# Substitutions in a minibinder against an archaeal protein

The target is a pyridoxamine 5'-phosphate oxidase family protein from Archaea.

Target sequence: MVGRMETQDNLRRFFSSQSLGVLATEGDGKPHTSLVAFAFTEDLKKIIFATTRASRKCSNIIFNPNVAMLVDNRVNTIMDFKDAMAVTALGKAREPKGVEREGLLRLYMERHDYLGDFAESPTIALLVIDVEMYNIVTRFQRVLELKMHG

Starting binder: GWEELKKASVALLKEMLPSLEKMEKEFKKAEKELKASGGKSSSEGGITAEQVAKMRLDVNNLALFILDELADIEGADDPELVQKTYEVLEKISQ

The predicted pose of the binder on its target:
């Protein structure tokens, strides 16, 4: 009991401190990684990002929705011994529509107000990851799995 | 179709970079001025050098994201994958 609510609060603070994540997608048997500017829902069940429809990541997701996103705060200094954290979100990506899209776009623009015109362009897909699990690694060998299914 | 989508995507991304670079330069100047005044706002609002440095970092991260998006367009060059992507996007746009 004690671990879940505190873990979620820590994850929200961590995500609030980071603007970019590394998204992993797969196409034609090949892994691909790229940067995303991400937002997240308060319940941590959804991660939102936007990408050009012409991107490799967008193409990969269309044919294989399974994705992973890694976010870390390493600065490659001695402070990492105390403060380093890495989080992997695992789930399935999709393009939301209608009212759901409108709400998720608002969250995205609240996090990335400089990207508003970008996110509303017709060449851009707003995508959401339905998160199935978080793997959380901290400096003191605390490896946590947070399942979001259900 | 595909070539027009790529061209429009590239144009959008390239138009964003000068604005971000300008904002970064303005934040850099503001940060220097705040540090020269002992970290206090010299004119208004009480904004700190640390807050301006965070804004500058955010703008730099977004510029990096935009550059990575431009690079990722070139990565979507498999003709079969491109064709299937375009077919799906047409269905979605209906």
């Amino acid at each position: 009991m004690v671990g879940r609510m505190e873990t979620q609060d820590n994850l929200r603070r961590f995500f609030s401190s980071q603007s970019l994540g590394v998204l992993a997608t797969e196409g034609d048997g090949k892994p691909h990684t790229s940067l995303v500017a991400f937002a997240f829902t308060e319940d941590l069940k959804k991660i939102i990002f936007a990408t050009t429809r012409a991107s490799r990541k967008c193409s990969n997701i269309i044919f294989n929705p399974n994705v992973a996103m890694l976010v870390d705060n390493r600065v490659n200094t001695i402070m990492d011994f105390k403060d380093a954290m890495a989080v992997t979100a695992l789930g399935k990506a999709r393009e939301p529509k209608g009212v759901e899209r409108e709400g998720l776009l608002r969250l995205y623009m609240e996090r990335h107000d400089y990207l508003g015109d970008f996110a509303e362009s017709p060449t851009i897909a707003l995508l959401v990851i339905d998160v199935e699990m978080y793997n959380i690694v901290t400096r003191f060998q605390r490896v946590l799995e947070l399942k979001m299914h259900g | 179709g595909w070539e027009e989508l790529k061209k429009a995507s590239v144009a959008l991304l390239k138009e964003m970079l000068p604005s971000l670079e300008k904002m970064e330069k303005e934040f850099k100047k503001a940060e220097k001025e705040l540090k020269a005044s002992g970290g206090k706002s010299s004119s208004e609002g009480g904004i700190t050098a640390e807050q301006v440095a965070k804004m500058r970092l955010d703008v730099n991260n977004l510029a990096l994201f935009i550059l990575d998006e431009l690079a990722d367009i070139e990565g979507a060059d498999d003709p079969e994958l491109v064709q299937k992507t375009y077919e799906v996007l047409e269905k979605i746009s209906q």

Every structure and binding outcome here is a computer prediction, not a measurement.

1. The starting binder is the first parent, the design to beat. Its Asp68 rests against target Leu35 and hydrogen-bonds to that residue's backbone. Could p.Asp68Arg give it a tighter hold? No, the predicted hold is looser. Arginine still touches Leu35 but loses the hydrogen bond, and its length or reversed charge may suit the site poorly.

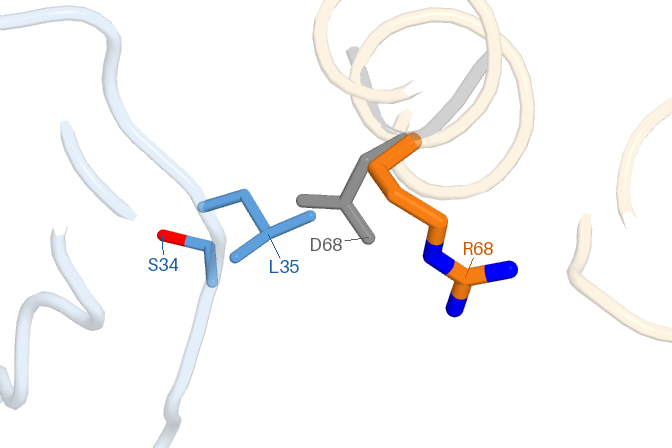
The p.Asp68Arg substitution, with the old side chain in gray, the new one in orange, and target Ser34 and Leu35 in blue. Here and below, any dashes link polar atoms that lie close in one sampled model; the discussion ignores those that don't recur across predictions.

2. Leu81, in the binder's third helix, only grazes target Arg56, Ser59 and Asn60. Does p.Leu81Gln leave affinity intact? No, predicted affinity drops sharply. The binder shifts, bringing its Gln81 against target Arg53 and Ala54, while its Trp2 and Leu5 lose their contacts there. The leucine may help keep the binder's helices in place.

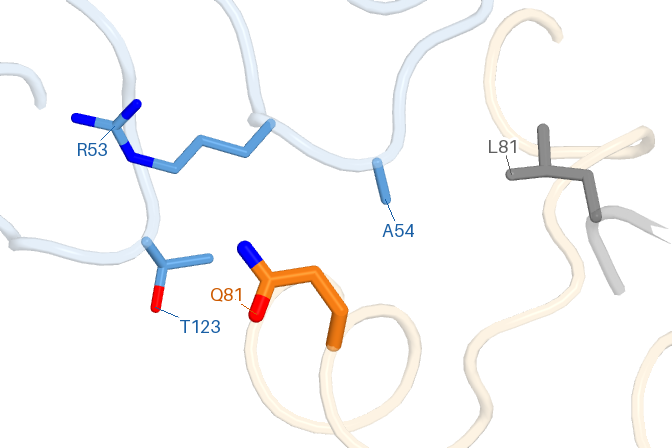
The p.Leu81Gln substitution with target Arg53, Ala54 and Thr123, the parent overlaid on the new pose.

3. Binder Asp72, at the end of the second helix, lies against target Ser55 and Arg56. It hydrogen-bonds to the target's His32 and the backbone of Arg56 and Lys57, and forms a salt bridge with Lys57. Should p.Asp72Glu bind worse than the parent? No, it is predicted to bind about as well, and the parent stays. Glutamate keeps most of the network and adds a hydrogen bond to target Ser34, suggesting room for either acid.

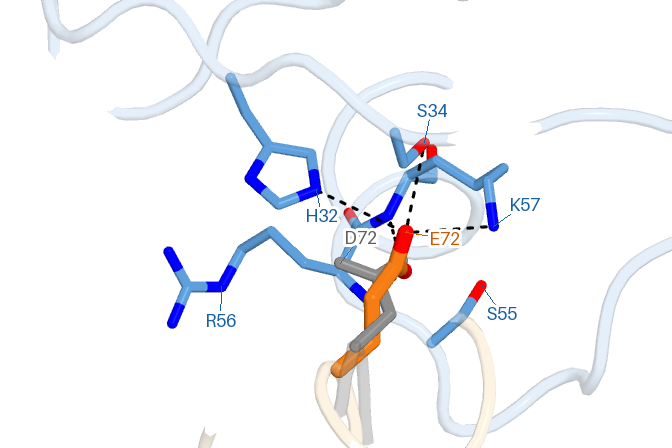
The p.Asp72Glu substitution with target His32, Ser34, Ser55, Arg56 and Lys57.

4. Leu5, in the binder's first helix, nestles against target Arg53, Ala54 and Thr123. Is p.Leu5Lys a favorable change? No, it is predicted to be unfavorable. Lysine keeps only a faint contact with Thr123. Lost packing is the likely cost, perhaps along with a positive charge near Arg53.

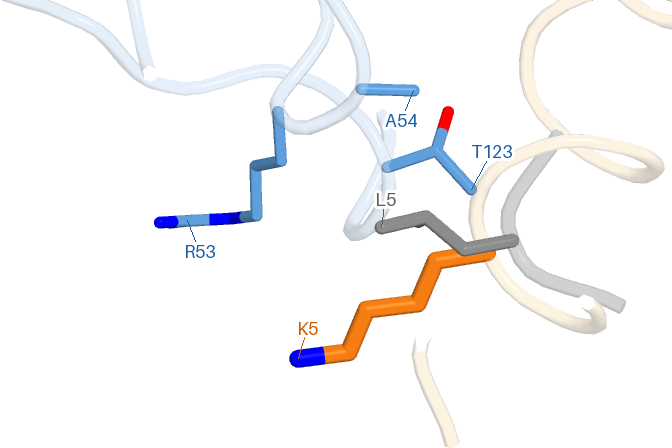
The p.Leu5Lys substitution with target Arg53, Ala54 and Thr123.

5. One helical turn along, binder Ser9 sits against target Thr52. Is p.Ser9Arg expected to keep, gain or lose binding? It is expected to lose a great deal. The binder can no longer be placed reliably on the target, so its new contacts are unknown. Arginine is plausibly too large for the space.

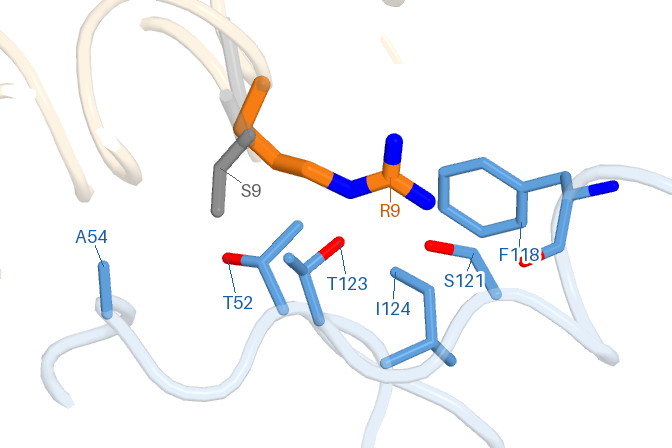
The p.Ser9Arg substitution with target Thr52, Ala54, Phe118, Ser121, Thr123 and Ile124.

6. Back in the second helix, binder Asp68 touches target Leu35 and bonds to its backbone. Could p.Asp68Trp tighten the hold? No, the modelled hold loosens. Tryptophan lies against target Ser34 and Leu35 without the hydrogen bond, and binder Phe65 loses contact with Leu35. The large ring may be crowding its neighbor.

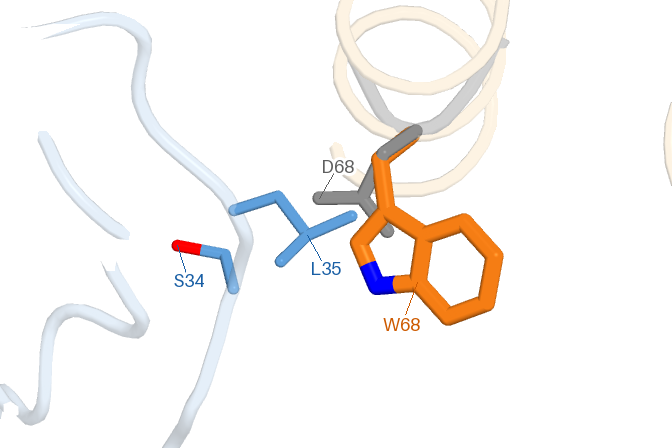
The p.Asp68Trp substitution with target Ser34 and Leu35.

7. Does p.Ser9Thr, where the binder's serine meets target Thr52, leave affinity intact? No, computed affinity falls steeply. Threonine still touches Thr52, while binder Ile73 loses contact with target Ala54. That hardly explains so large a loss, but together with the arginine result it suggests that even one extra methyl group is too much here.

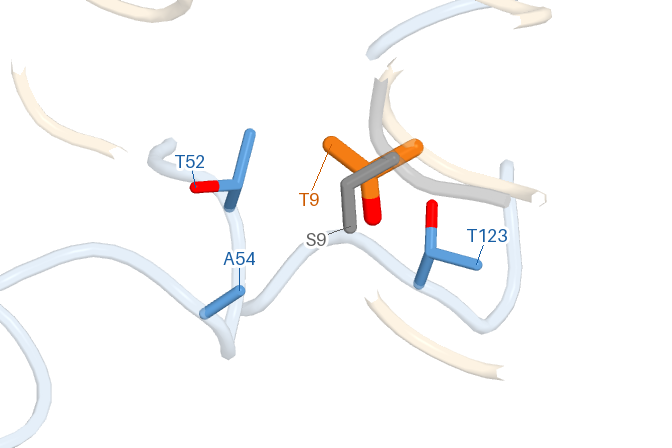
The p.Ser9Thr substitution with target Thr52, Ala54 and Thr123.

8. Glu69, in the binder's second helix, hydrogen-bonds to the target's Thr51 and Thr52 backbone and forms a salt bridge with its Lys57. Should p.Glu69Gln bind worse than the parent? Yes, it is predicted to bind far worse. Glutamine hydrogen-bonds to target Thr51, Lys57 and the Leu35 backbone, but the salt bridge and Thr52 bond disappear, and binder Val59 leaves target Tyr114. The two side chains are nearly the same size, so the charge probably matters most.

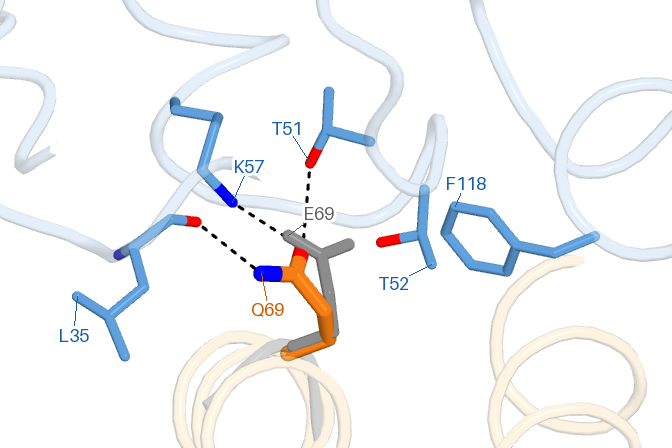
The p.Glu69Gln substitution with target Leu35, Thr51, Thr52, Lys57 and Phe118.

9. Thr85, in the binder's third helix, hydrogen-bonds to target Ser59. Is p.Thr85Ser favorable for binding? The prediction is neutral, and the substitution is not kept. Serine makes no lasting contact with the target, so the hydrogen bond probably contributes little.

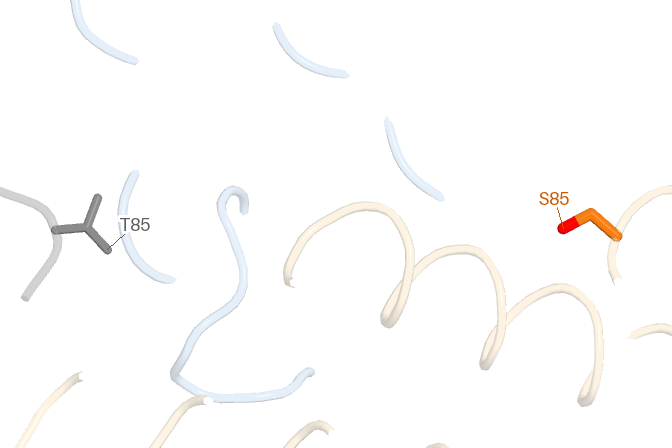
The p.Thr85Ser substitution, with the parent overlaid on the new pose and no target residue near enough to draw.

10. Is p.Asp68His, replacing the aspartate bonded to the backbone of target Leu35, expected to keep, gain or lose binding? It is expected to lose heavily. Histidine touches target Ser34 and Leu35 and retains the backbone bond, though binder Phe65 loses Leu35. The bond alone is evidently not enough. All three replacements are larger and lack the negative charge, and either difference could be responsible.

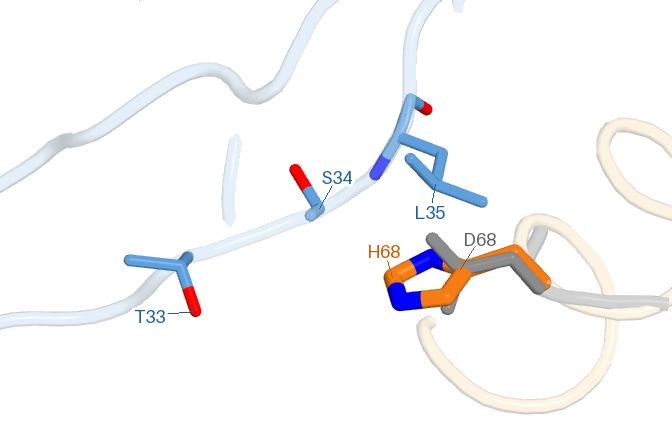
The p.Asp68His substitution with target Thr33, Ser34 and Leu35.

11. Leu64, in the binder's second helix, just brushes target Leu35. Could p.Leu64Ile give a tighter hold? No, the predicted hold stays similar, and the parent is unchanged. Isoleucine touches Leu35 just as lightly, while binder Phe65 loses contact with target Ala37. This peripheral position seems to accept either isomer.

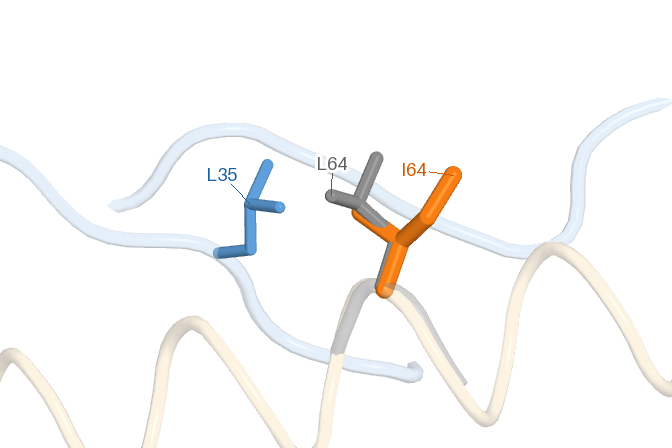
The p.Leu64Ile substitution with target Leu35.

12. Next door, binder Phe65 fits against a hydrophobic patch formed by target Leu35, Val36, Ala37, Leu115 and Phe118. Does p.Phe65Pro preserve affinity? No, predicted affinity plunges, and no trustworthy bound arrangement emerges. Proline removes the aromatic ring and, lacking a backbone NH, tends to break helices. Either effect could explain the loss.

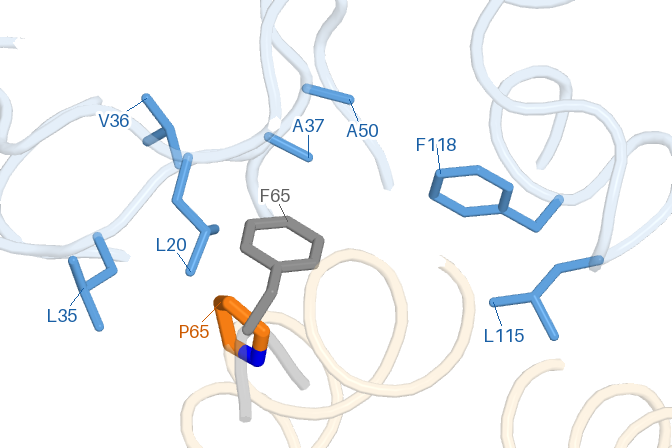
The p.Phe65Pro substitution with target Leu20, Leu35, Val36, Ala37, Ala50, Leu115 and Phe118.

13. Leu89, in the binder's third helix, scarcely reaches target Ile62. Should p.Leu89Gly bind worse than the parent? No, predicted binding is about the same, and the parent stays. Glycine has no persistent target contact, and binder Phe65 loses target Ala37. This end of the helix appears to add little to the interface.

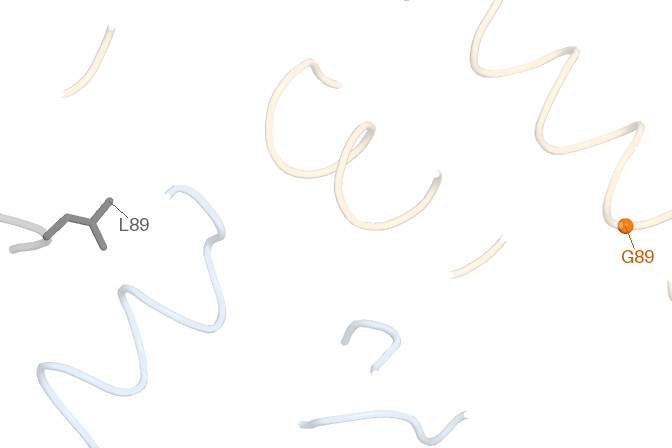
The p.Leu89Gly substitution, with the parent overlaid on the new pose and no target residue close enough to show.

14. Ile73, in the loop after the binder's second helix, presses against target Thr52 and Ala54. Is p.Ile73Thr a favorable change? Yes, it is predicted to be favorable, and this design becomes the parent. Threonine only skims those two residues, and the binder shifts. Its Leu12 gains target Ser121 and its Ser19 gains target Phe118, while its Leu5, Leu13 and Val59 lose target Thr123, Phe118 and Tyr114, respectively. Binder Asp58 also approaches the like-charged target Asp113. These mixed changes give no clear explanation, though a smaller, more polar side chain may let the binder settle better.

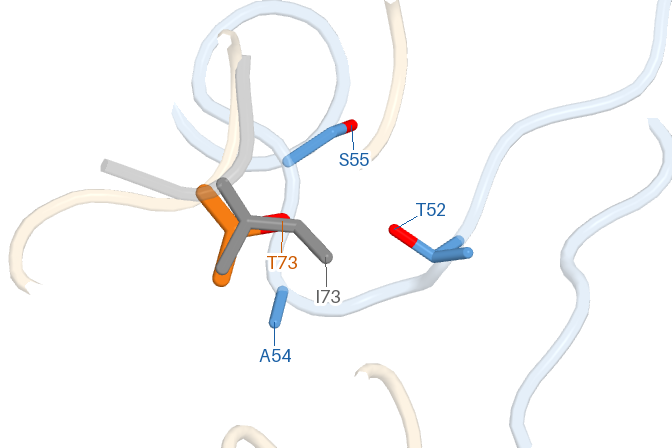
The p.Ile73Thr substitution with target Thr52, Ala54 and Ser55.

15. In the same loop of the new parent, Glu74 forms a salt bridge with target Arg56. Is p.Glu74Pro expected to keep, gain or lose binding? It is expected to gain, and the substitution is kept. Proline gives up the salt bridge and leans against Arg56. Binder Ser9 gains a hydrogen bond to the backbone of target Ala54, and binder Leu12 and Phe65 reach target Thr123 and Ile124, respectively. Proline may stiffen the loop in a shape that seats both helices well.

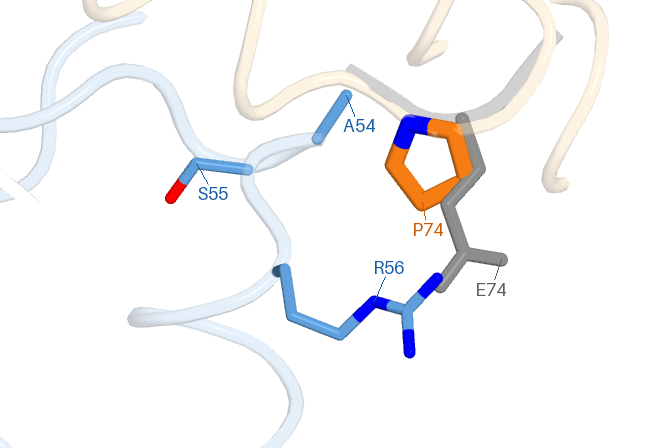
The p.Glu74Pro substitution with target Ala54, Ser55 and Arg56.

The best design carries p.Ile73Thr and p.Glu74Pro. It is predicted to bind far better than the starting binder, with a confidently modelled interface.

Final binder: GWEELKKASVALLKEMLPSLEKMEKEFKKAEKELKASGGKSSSEGGITAEQVAKMRLDVNNLALFILDELADTPGADDPELVQKTYEVLEKISQ

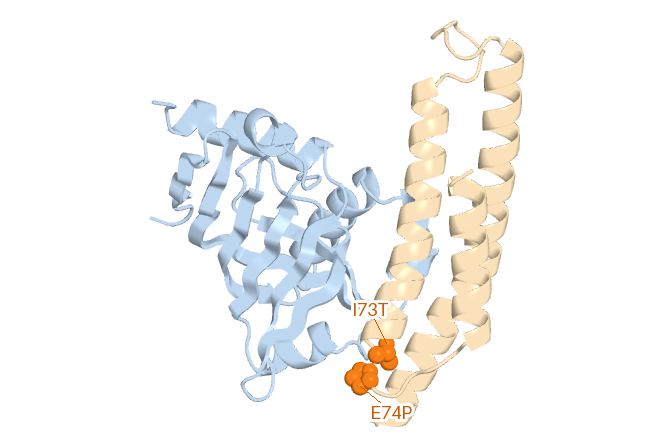
The final complex, with the target in pale blue, the binder in pale orange and the side chains that differ from the start as orange spheres.

The predictions favor an interface carried by the binder's first two helices and the following loop. In its polar part, they favor acids at binder positions 69 and 72, facing target Lys57 and nearby hydrogen-bond partners. Either aspartate or glutamate serves at 72. In its hydrophobic part, they favor keeping binder Phe65, which ends up against target Leu115 and Ile124, and binder Leu5 against target Arg53 and Ala54. Binder Leu12, Met16, Met23 and Leu62 cover target Phe118 and Tyr114, though no substitution tests them.

Elsewhere on the binder, the predictions favor a small serine at 9, aspartate at 68, and threonine and proline at loop positions 73 and 74. Positions 64, 85 and 89 tolerate the substitutions tried. The changes they disfavor are extra bulk at 9 or 68, loss of the charge at 69, lysine at 5, proline at 65, and glutamine at 81, even though the starting leucine there hardly meets the target.